# Reshaping a nanobody against a transcriptional repressor

The target is a transcriptional repressor from Candidatus Roizmanbacteria, possibly a single domain of it.

Target sequence: MTKIGYRFTRPRRLIFEVLEQHIKPVSTQDIFQFLKKRNKYIDLTSIYRTLDLMKKATIVNEIEFGDGKKRYELVKGKNHHHHLVCKNCGDVEDIEIREEKLMKALKIETDFKIEKHTLEFFGLCDKCK

Starting nanobody, numbered sequentially rather than by an antibody scheme: QVQLQESGGGLVQAGGSLRLSCAASERISSFPVMGWFRQGPGKEREFAAAIVLFPDITYYADSVKGRFTISRDNDKNTVYLQMNSLKPDDTAVYYCAAARKYVRGYYPKPGFYDYWGQGTQVTVSS

The predicted pose of the binder on its target:
């Protein structure tokens, strides 16, 4: 007799573990390939569905950089998260910026309570430059 | 107001086992992270175990890994800590905690959690 309920727990666990092992944001294709290399196949439709559930549960951030590709990462403690995006290969790297100095230099004058911002820098990574 | 109530503590001999329970006044599915902390005599509260709601990923302090197991039962609205191979150093007040948000890597930080139980005493004799 087939046990129905545990089928859906395995894809959730595997995708979470991939995201936990990778610091930088990854695409669904990246997740698919990481799992395939470990003989742990999950089809792309199941990956999309699972990531959507994780996004709704506020465990995963979905990130778009204007290159048409969605990338995913586990929610991190920094409210201001910044990225370097390679124009050629699409690789994404996280960067740390001294937020206090950045905000002082920008001289933003507002009554608005700013809780989050992102900065994206586009260029060529070491392999593509 | 969320209430967490621990039970299952007590006196046990070294090598023994206990199962702690933490009942929540809300559905535990509304807490992305729940955990167990402990405070021994004269010590600060320290992390023991945590469980992440979706997909029930578990984390343990090195001092309890392999001996303690955190789990949950959504139907009973309860989180458990199964403690095996208990040692006198495990003597502490054990606290259940719950958080309204998930943040990567924050599960061992007491300040991350929004709600705490009152604690249950576990005493392990030689």

All structures and outcomes here are computed predictions, plausible but untested by experiment.

## 1. Tyr102Trp

Binder Tyr102, in CDR3, rests against the target's Phe16 and Ile59. This step enlarges it to tryptophan.

The model suggests that Tyr102Trp may render the binder far less potent than the parent, meaning the best design so far. No reliable complex emerges, so there are no new contacts to inspect. The larger indole may not fit this hydrophobic spot, or the tyrosine hydroxyl may matter. The parent stays.

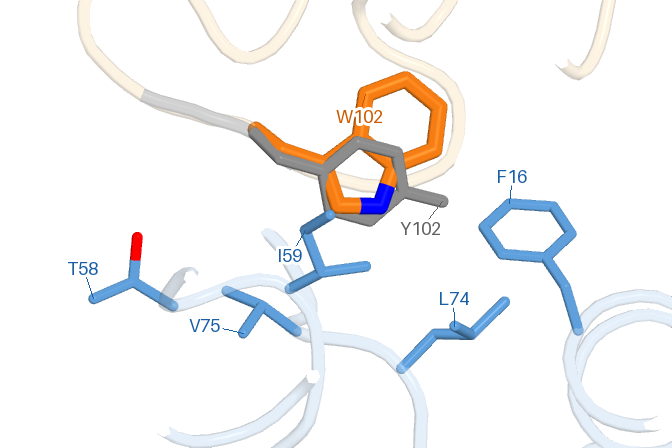
Tyr102Trp is laid onto the parent's pose near target Phe16 and Ile59, with the old side chain gray, the new one orange and target residues blue. Only one of the repeated predictions is pictured each time, with dashes for its possible hydrogen bonds; the text counts only contacts that most of the models share.

## 2. Phe54Met/Asp56Asn

In CDR2, binder Phe54 lies against target Arg12, Leu53, Met54 and Ile59, while binder Asp56 has no lasting partner.

I'd call Phe54Met/Asp56Asn a predicted winner for binding, and it becomes the parent. The binder's new Met54 keeps the same neighbors and adds a backbone hydrogen bond to target Arg12, and Asn56 grazes target Thr9. A flexible methionine may settle well into this largely hydrophobic patch, but the gain belongs to the pair.

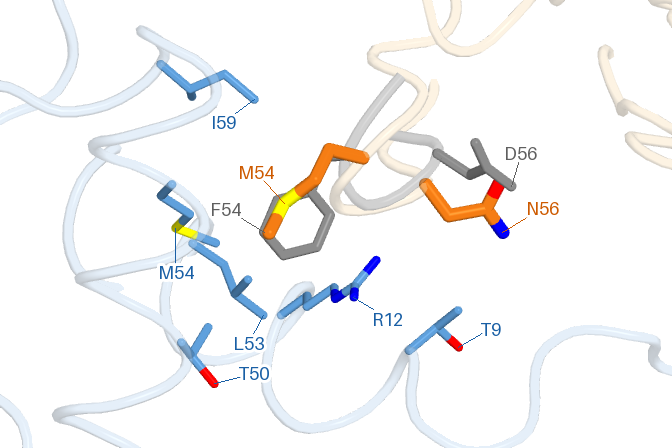
Phe54Met/Asp56Asn is shown with target Thr9, Arg12, Leu53, Met54 and Ile59.

## 3. Tyr102Leu/Arg104Tyr

Binder Tyr102 touches target Phe16 and Ile59. Binder Arg104 hydrogen-bonds to the backbone of target Leu19 and Glu20, leans on Glu20, Ile23 and Leu74, and pairs its own backbone with that of Val75.

If Tyr102Leu/Arg104Tyr is introduced, the predicted verdict for binding is severe impairment, so the parent remains. The model cannot place this variant with confidence. Leucine lacks the aromatic face, and tyrosine cannot mimic arginine's fan of hydrogen-bond donors, so either could be responsible.

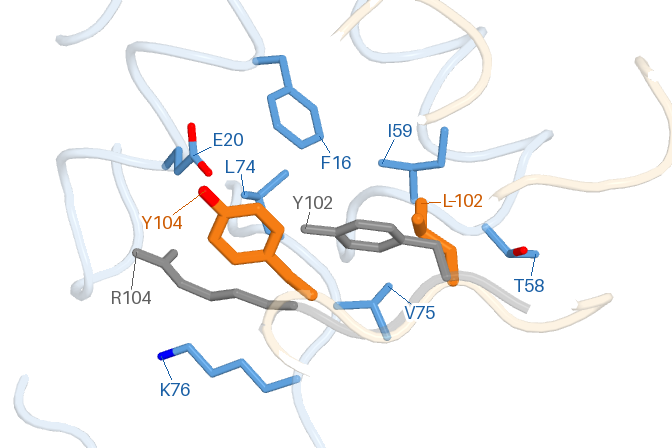
Tyr102Leu/Arg104Tyr is overlaid on the parent's pose beside target Phe16, Glu20, Ile59, Leu74 and Val75.

## 4. Pro55Val

Binder Pro55 sits against Arg12 and Phe16 on a target helix.

Pro55Val may render the binder more potent, by the model's estimate, and it is carried forward. Valine touches the same residues, while binder Arg104 gains a hydrogen bond to the backbone of target His22. The local contacts do not explain the gain, though removing proline's ring may let CDR2 adopt a more comfortable shape.

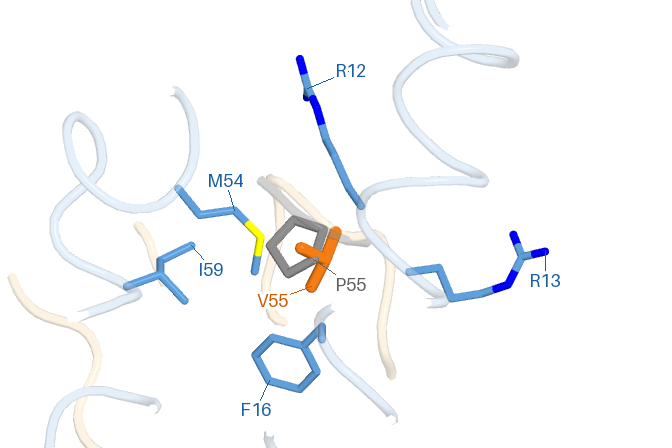
Pro55Val is shown beside target Arg12, Arg13 and Phe16.

## 5. Pro32His/Ile57Tyr

Binder Pro32, in CDR1, makes no steady contact. Binder Ile57, in CDR2, touches target Arg13, Phe16 and Glu17.

I'd call Pro32His/Ile57Tyr a winner in predicted binding, making it the new parent. His32 hydrogen-bonds to the backbone of target Ala57 and nestles against that residue and Ile59. Tyr57 lies along target Phe16, Glu17 and Glu20, and binder Arg104 gains a salt bridge to Glu20. Recruiting CDR1 and laying a broad ring on the helix could both help, and their contributions cannot be separated.

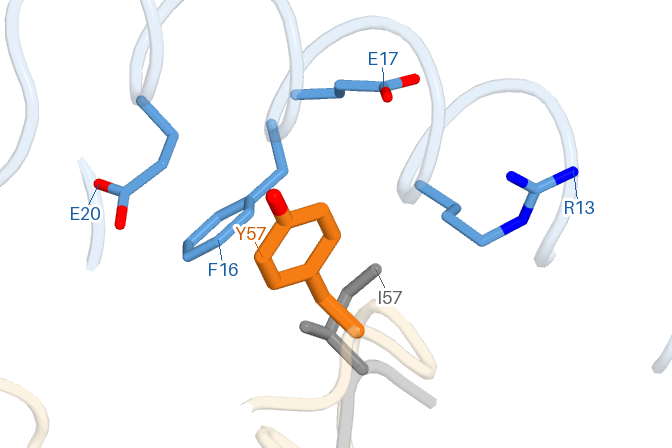
Ile57Tyr is shown against target Arg13, Phe16, Glu17 and Glu20.

## 6. Tyr57Phe/Tyr106His

Binder Tyr57 covers target Phe16, Glu17 and Glu20, and binder Tyr106 rests on target Gly77.

If Tyr57Phe/Tyr106His is introduced, the expected verdict for binding is no real change, and the parent is kept. Phe57 retains Phe16 and Glu17 but loses Glu20, His106 only brushes Gly77, and the salt bridge from binder Arg104 disappears. Neither that bridge nor the Tyr57 hydroxyl therefore seems essential.

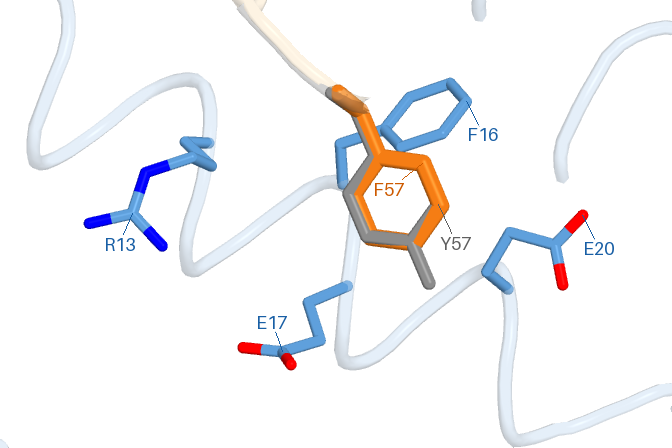
Tyr57Phe is shown with target Phe16, Glu17 and Glu20.

## 7. Val52Pro/Tyr102Gly

Binder Val52 and Tyr102 both touch target Phe16, and Tyr102 also reaches Ile59 and Leu74.

Val52Pro/Tyr102Gly may render the binder far less potent in the prediction, and it is discarded. No dependable binding mode is found. Glycine would leave a hole where the ring sat, and proline could distort the start of CDR2, so both threaten the cover over Phe16.

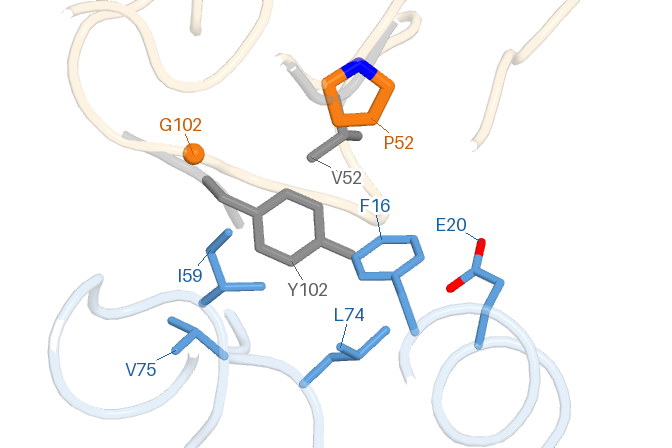
Val52Pro/Tyr102Gly is laid onto the parent's pose near target Phe16, Ile59 and Leu74.

## 8. Val55Pro/Val103Pro

Binder Val55 contacts target Arg12 and Phe16, while binder Val103 lies against target Lys76.

I'd call Val55Pro/Val103Pro a heavy loser for modelled binding, and the parent stands. The variant has no convincing docked position. Earlier designs docked with Pro55, so suspicion falls on Pro103, although it is not tested alone. It could bend the backbone between binder Tyr102 and Arg104, disturbing the latter's pairing with target Val75.

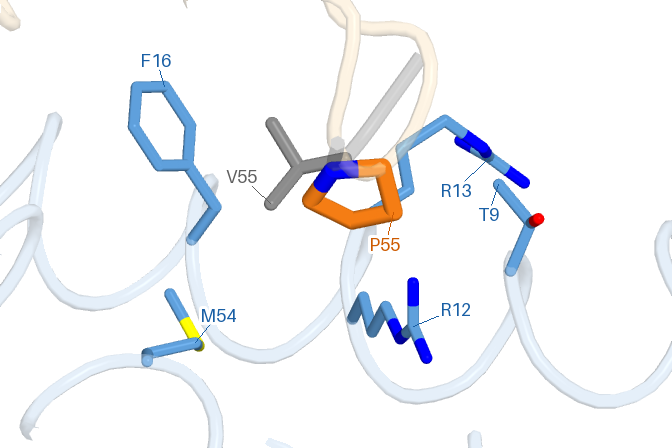
Val55Pro is overlaid on the parent's pose beside target Arg12, Arg13 and Phe16.

## 9. Tyr57Arg/Tyr102Asp

Binder Tyr57 meets target Phe16, Glu17 and Glu20, and binder Tyr102 meets Phe16, Ile59 and Leu74. Both become charged here.

If Tyr57Arg/Tyr102Asp is introduced, the computed verdict for binding is a large impairment, so it is dropped. The model finds no trustworthy complex. Arginine could in principle suit the glutamates, but burying aspartate among hydrophobic side chains is probably costly enough to hide any benefit.

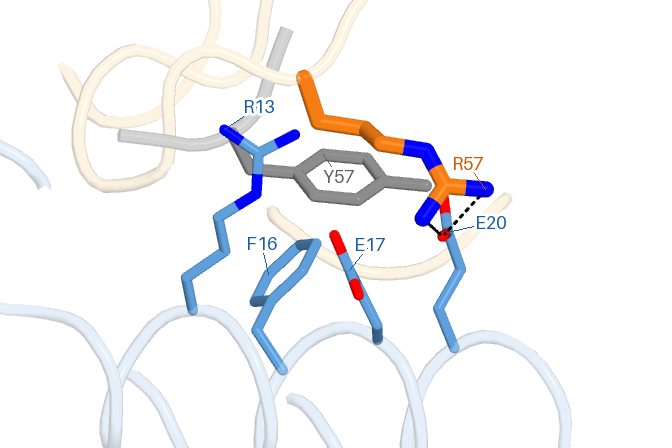
Tyr57Arg is shown near target Phe16, Glu17 and Glu20.

## 10. Met54Phe

Binder Met54 touches target Leu53, Met54, Ala57 and Ile59, and its backbone hydrogen-bonds to Arg12. This step restores the original phenylalanine.

Met54Phe may leave the binder about equally potent, according to the model, so methionine stays. Phenylalanine keeps those interactions and also leans on Arg12, while binder Asn56 loses touch with target Thr9. The patch apparently accepts either large hydrophobic residue, which cautions against crediting methionine alone for step 2.

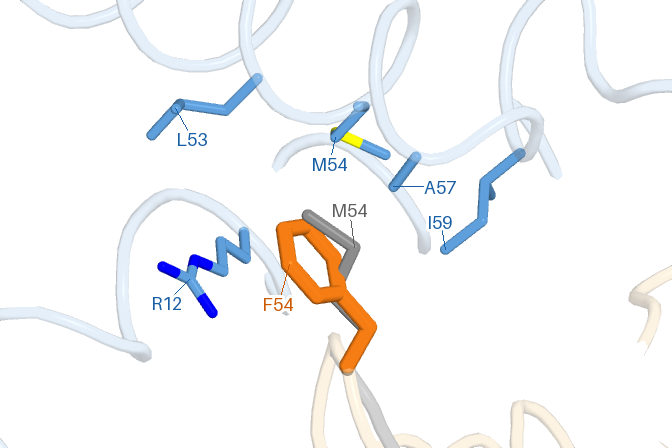
Met54Phe is shown among target Arg12, Leu53, Met54, Ala57 and Ile59.

## 11. Tyr57Asn/Tyr102Leu

Binder Tyr57 and Tyr102 flank target Phe16, the first reaching Glu17 and Glu20, the second Ile59 and Leu74.

I'd call Tyr57Asn/Tyr102Leu a major loser for predicted binding, leaving the parent in place. Its placement on the target is uncertain. Leu102 is shared with step 3, hinting that hydrophobicity alone is not enough there, though asparagine also removes a ring from beside Phe16.

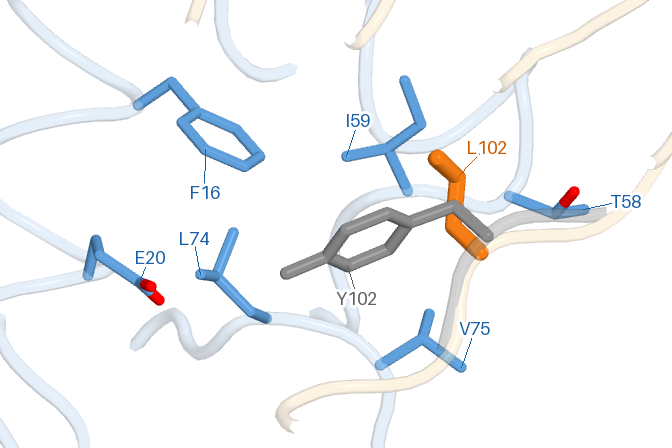
Tyr102Leu is laid onto the parent's pose near target Phe16, Ile59 and Leu74.

## 12. Val55Ala

Binder Val55, which touches target Arg12 and Phe16, is trimmed to alanine.

If Val55Ala is introduced, the predicted verdict for binding is essentially no change, and valine is retained. Alanine still meets Phe16 and forms a backbone-to-backbone hydrogen bond with target Arg13, while binder Met54 loses its bond to Arg12. Together with step 4, this suggests that avoiding proline matters more here than side-chain bulk.

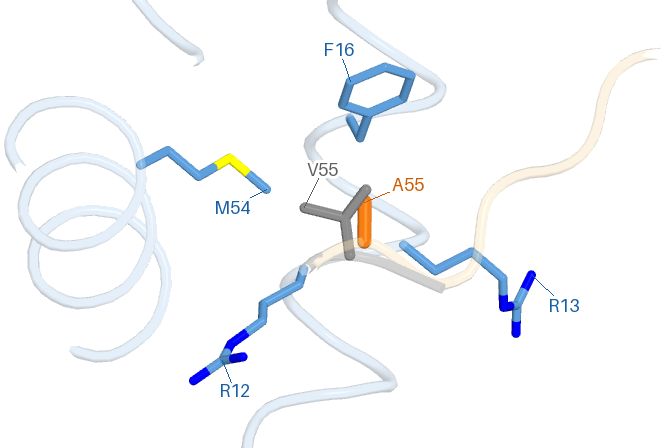
Val55Ala is shown beside target Arg12, Arg13 and Phe16.

## 13. Met54Phe/Asn56Asp

Binder Met54 occupies the patch of target Leu53, Met54, Ala57 and Ile59, and binder Asn56 touches target Thr9. These substitutions reverse step 2.

Met54Phe/Asn56Asp may leave the binder roughly as potent as the parent in the model, and it is not adopted. Phe54 fills the same patch and Asp56 forms a salt bridge with target Arg13, but binder Val52 loses contact with Phe16. These changes may offset one another, and the advantage seen in step 2 seems to depend on the surrounding sequence.

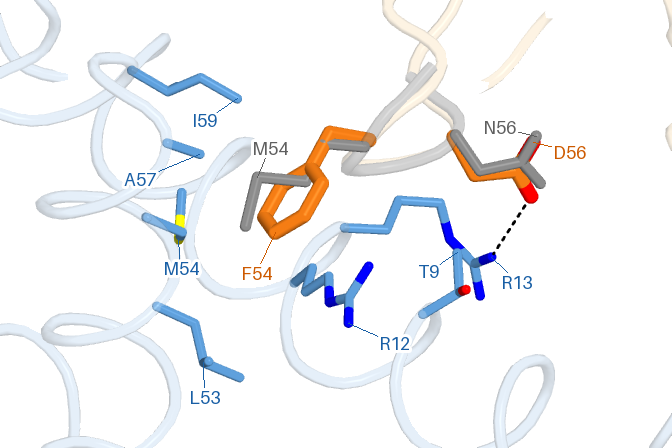
Met54Phe/Asn56Asp is shown with target Thr9, Arg12, Arg13, Leu53, Met54 and Ile59.

## 14. Val52Gly/Arg104Thr

Binder Val52 touches target Phe16. Binder Arg104 hydrogen-bonds to the backbone of target Glu20 and His22, forms a salt bridge with Glu20, leans on Leu74 and pairs backbones with Val75, though it lies near the like-charged Lys76.

I'd call Val52Gly/Arg104Thr a big loser for expected binding, and the parent carries on. No credible complex is predicted. Threonine is probably too short to reproduce arginine's network, and glycine gives up a contact with Phe16, so the blame may be shared.

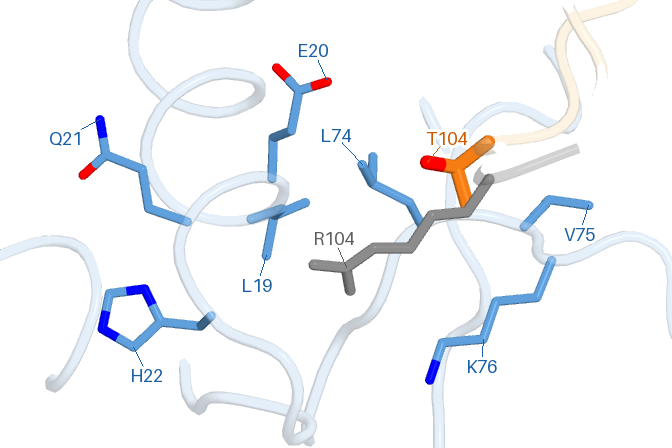
Arg104Thr is shown with target Glu20, His22, Leu74, Val75 and Lys76.

## 15. Val103Leu

Binder Val103 rests against Lys76 in a target loop.

If Val103Leu is introduced, the modelled verdict for binding is little or no change, so valine stays. Leucine touches target Gly77 instead. Trading one loop contact for another suggests that this position needs no exact side-chain fit.

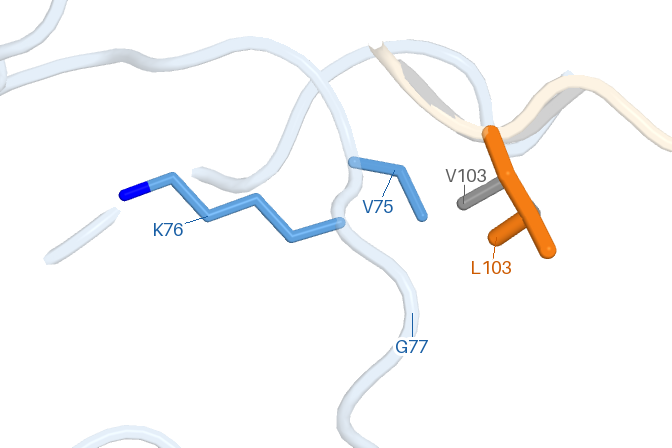
Val103Leu is shown beside target Val75, Lys76 and Gly77.

## 16. Tyr57Asp

Binder Tyr57 lies across target Phe16, Glu17 and Glu20.

Tyr57Asp may render the binder less potent, the model predicts, and it is rejected. Aspartate still touches Phe16 but brings its negative charge close to both glutamates. The binder also loses its Asn56 contact with Thr9 and its Arg104 salt bridge. Repulsion and reduced surface coverage are the likely causes, since losing the bridge is tolerated in step 6.

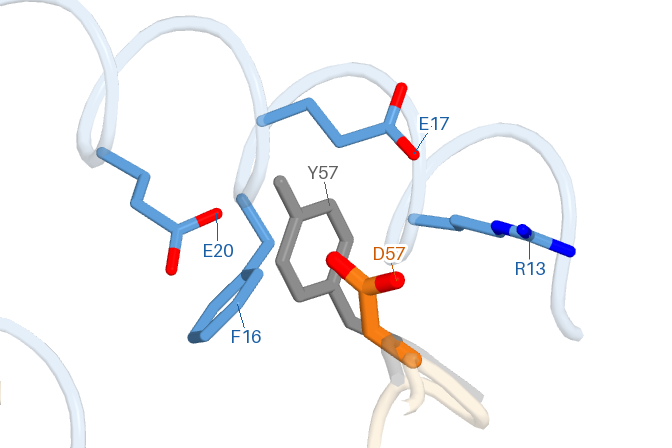
Tyr57Asp is shown near target Phe16, Glu17 and Glu20.

## 17. Tyr59Leu/Tyr102Arg

Binder Tyr59 touches and hydrogen-bonds to target Glu20, while binder Tyr102 lies against Phe16, Ile59 and Leu74.

I'd call Tyr59Leu/Tyr102Arg a loser by a wide margin in predicted binding, and the parent is unchanged. The model settles on no firm arrangement. Leucine cannot make the hydrogen bond, and arginine would put a charge in a hydrophobic site, so either could contribute.

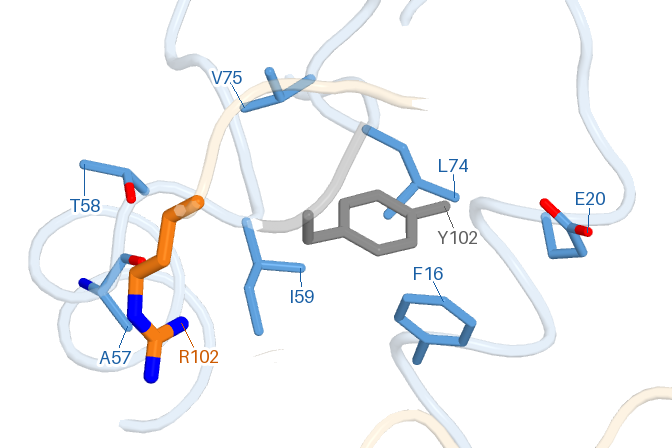
Tyr102Arg is overlaid on the parent's pose near target Phe16, Ile59 and Leu74.

## What this target wants from a binder

The best design is the one from step 5, carrying Pro32His/Phe54Met/Pro55Val/Asp56Asn/Ile57Tyr. Its interface is modelled with confidence, and it is predicted to bind far better than the starting nanobody.

Final sequence: QVQLQESGGGLVQAGGSLRLSCAASERISSFHVMGWFRQGPGKEREFAAAIVLMVNYTYYADSVKGRFTISRDNDKNTVYLQMNSLKPDDTAVYYCAAARKYVRGYYPKPGFYDYWGQGTQVTVSS

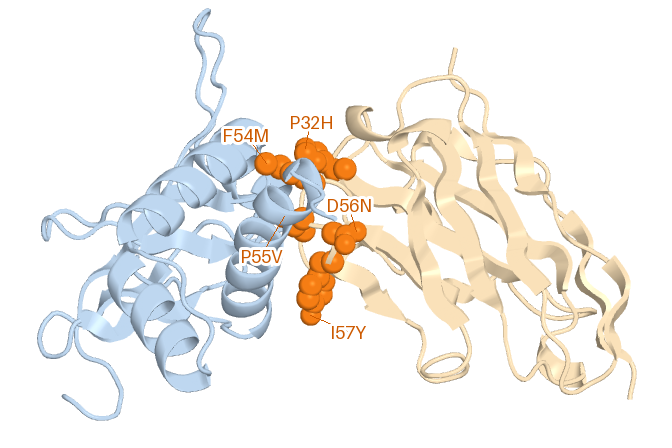
The whole final complex is shown with the target pale blue, the binder pale orange and the side chains that differ from the start as orange spheres.

The predictions favor surrounding target Phe16 with binder positions 52, 55, 57 and 102. Tyrosine is the clear preference at 102, where every variant that replaces it fares far worse, although only tryptophan is tested alone. Position 55 suits valine or alanine, and 57 suits an aromatic ring. Binder position 54 takes methionine or phenylalanine against the neighboring hydrophobic patch, whose edge His32 also reaches.

Around target Glu20, the predictions favor keeping the binder's hydrogen-bond donors Tyr59 and Arg104, with the latter's backbone paired to target Val75. The evidence for these residues, and for binder Val52, comes from their contacts and from paired substitutions. Binder positions 56, 103 and 106 appear more forgiving.

The changes to avoid, by these predictions, are replacing binder Tyr102, placing negative charge at binder position 57 beside the target's glutamates, and putting proline at 55 or, less certainly, at 52 or 103.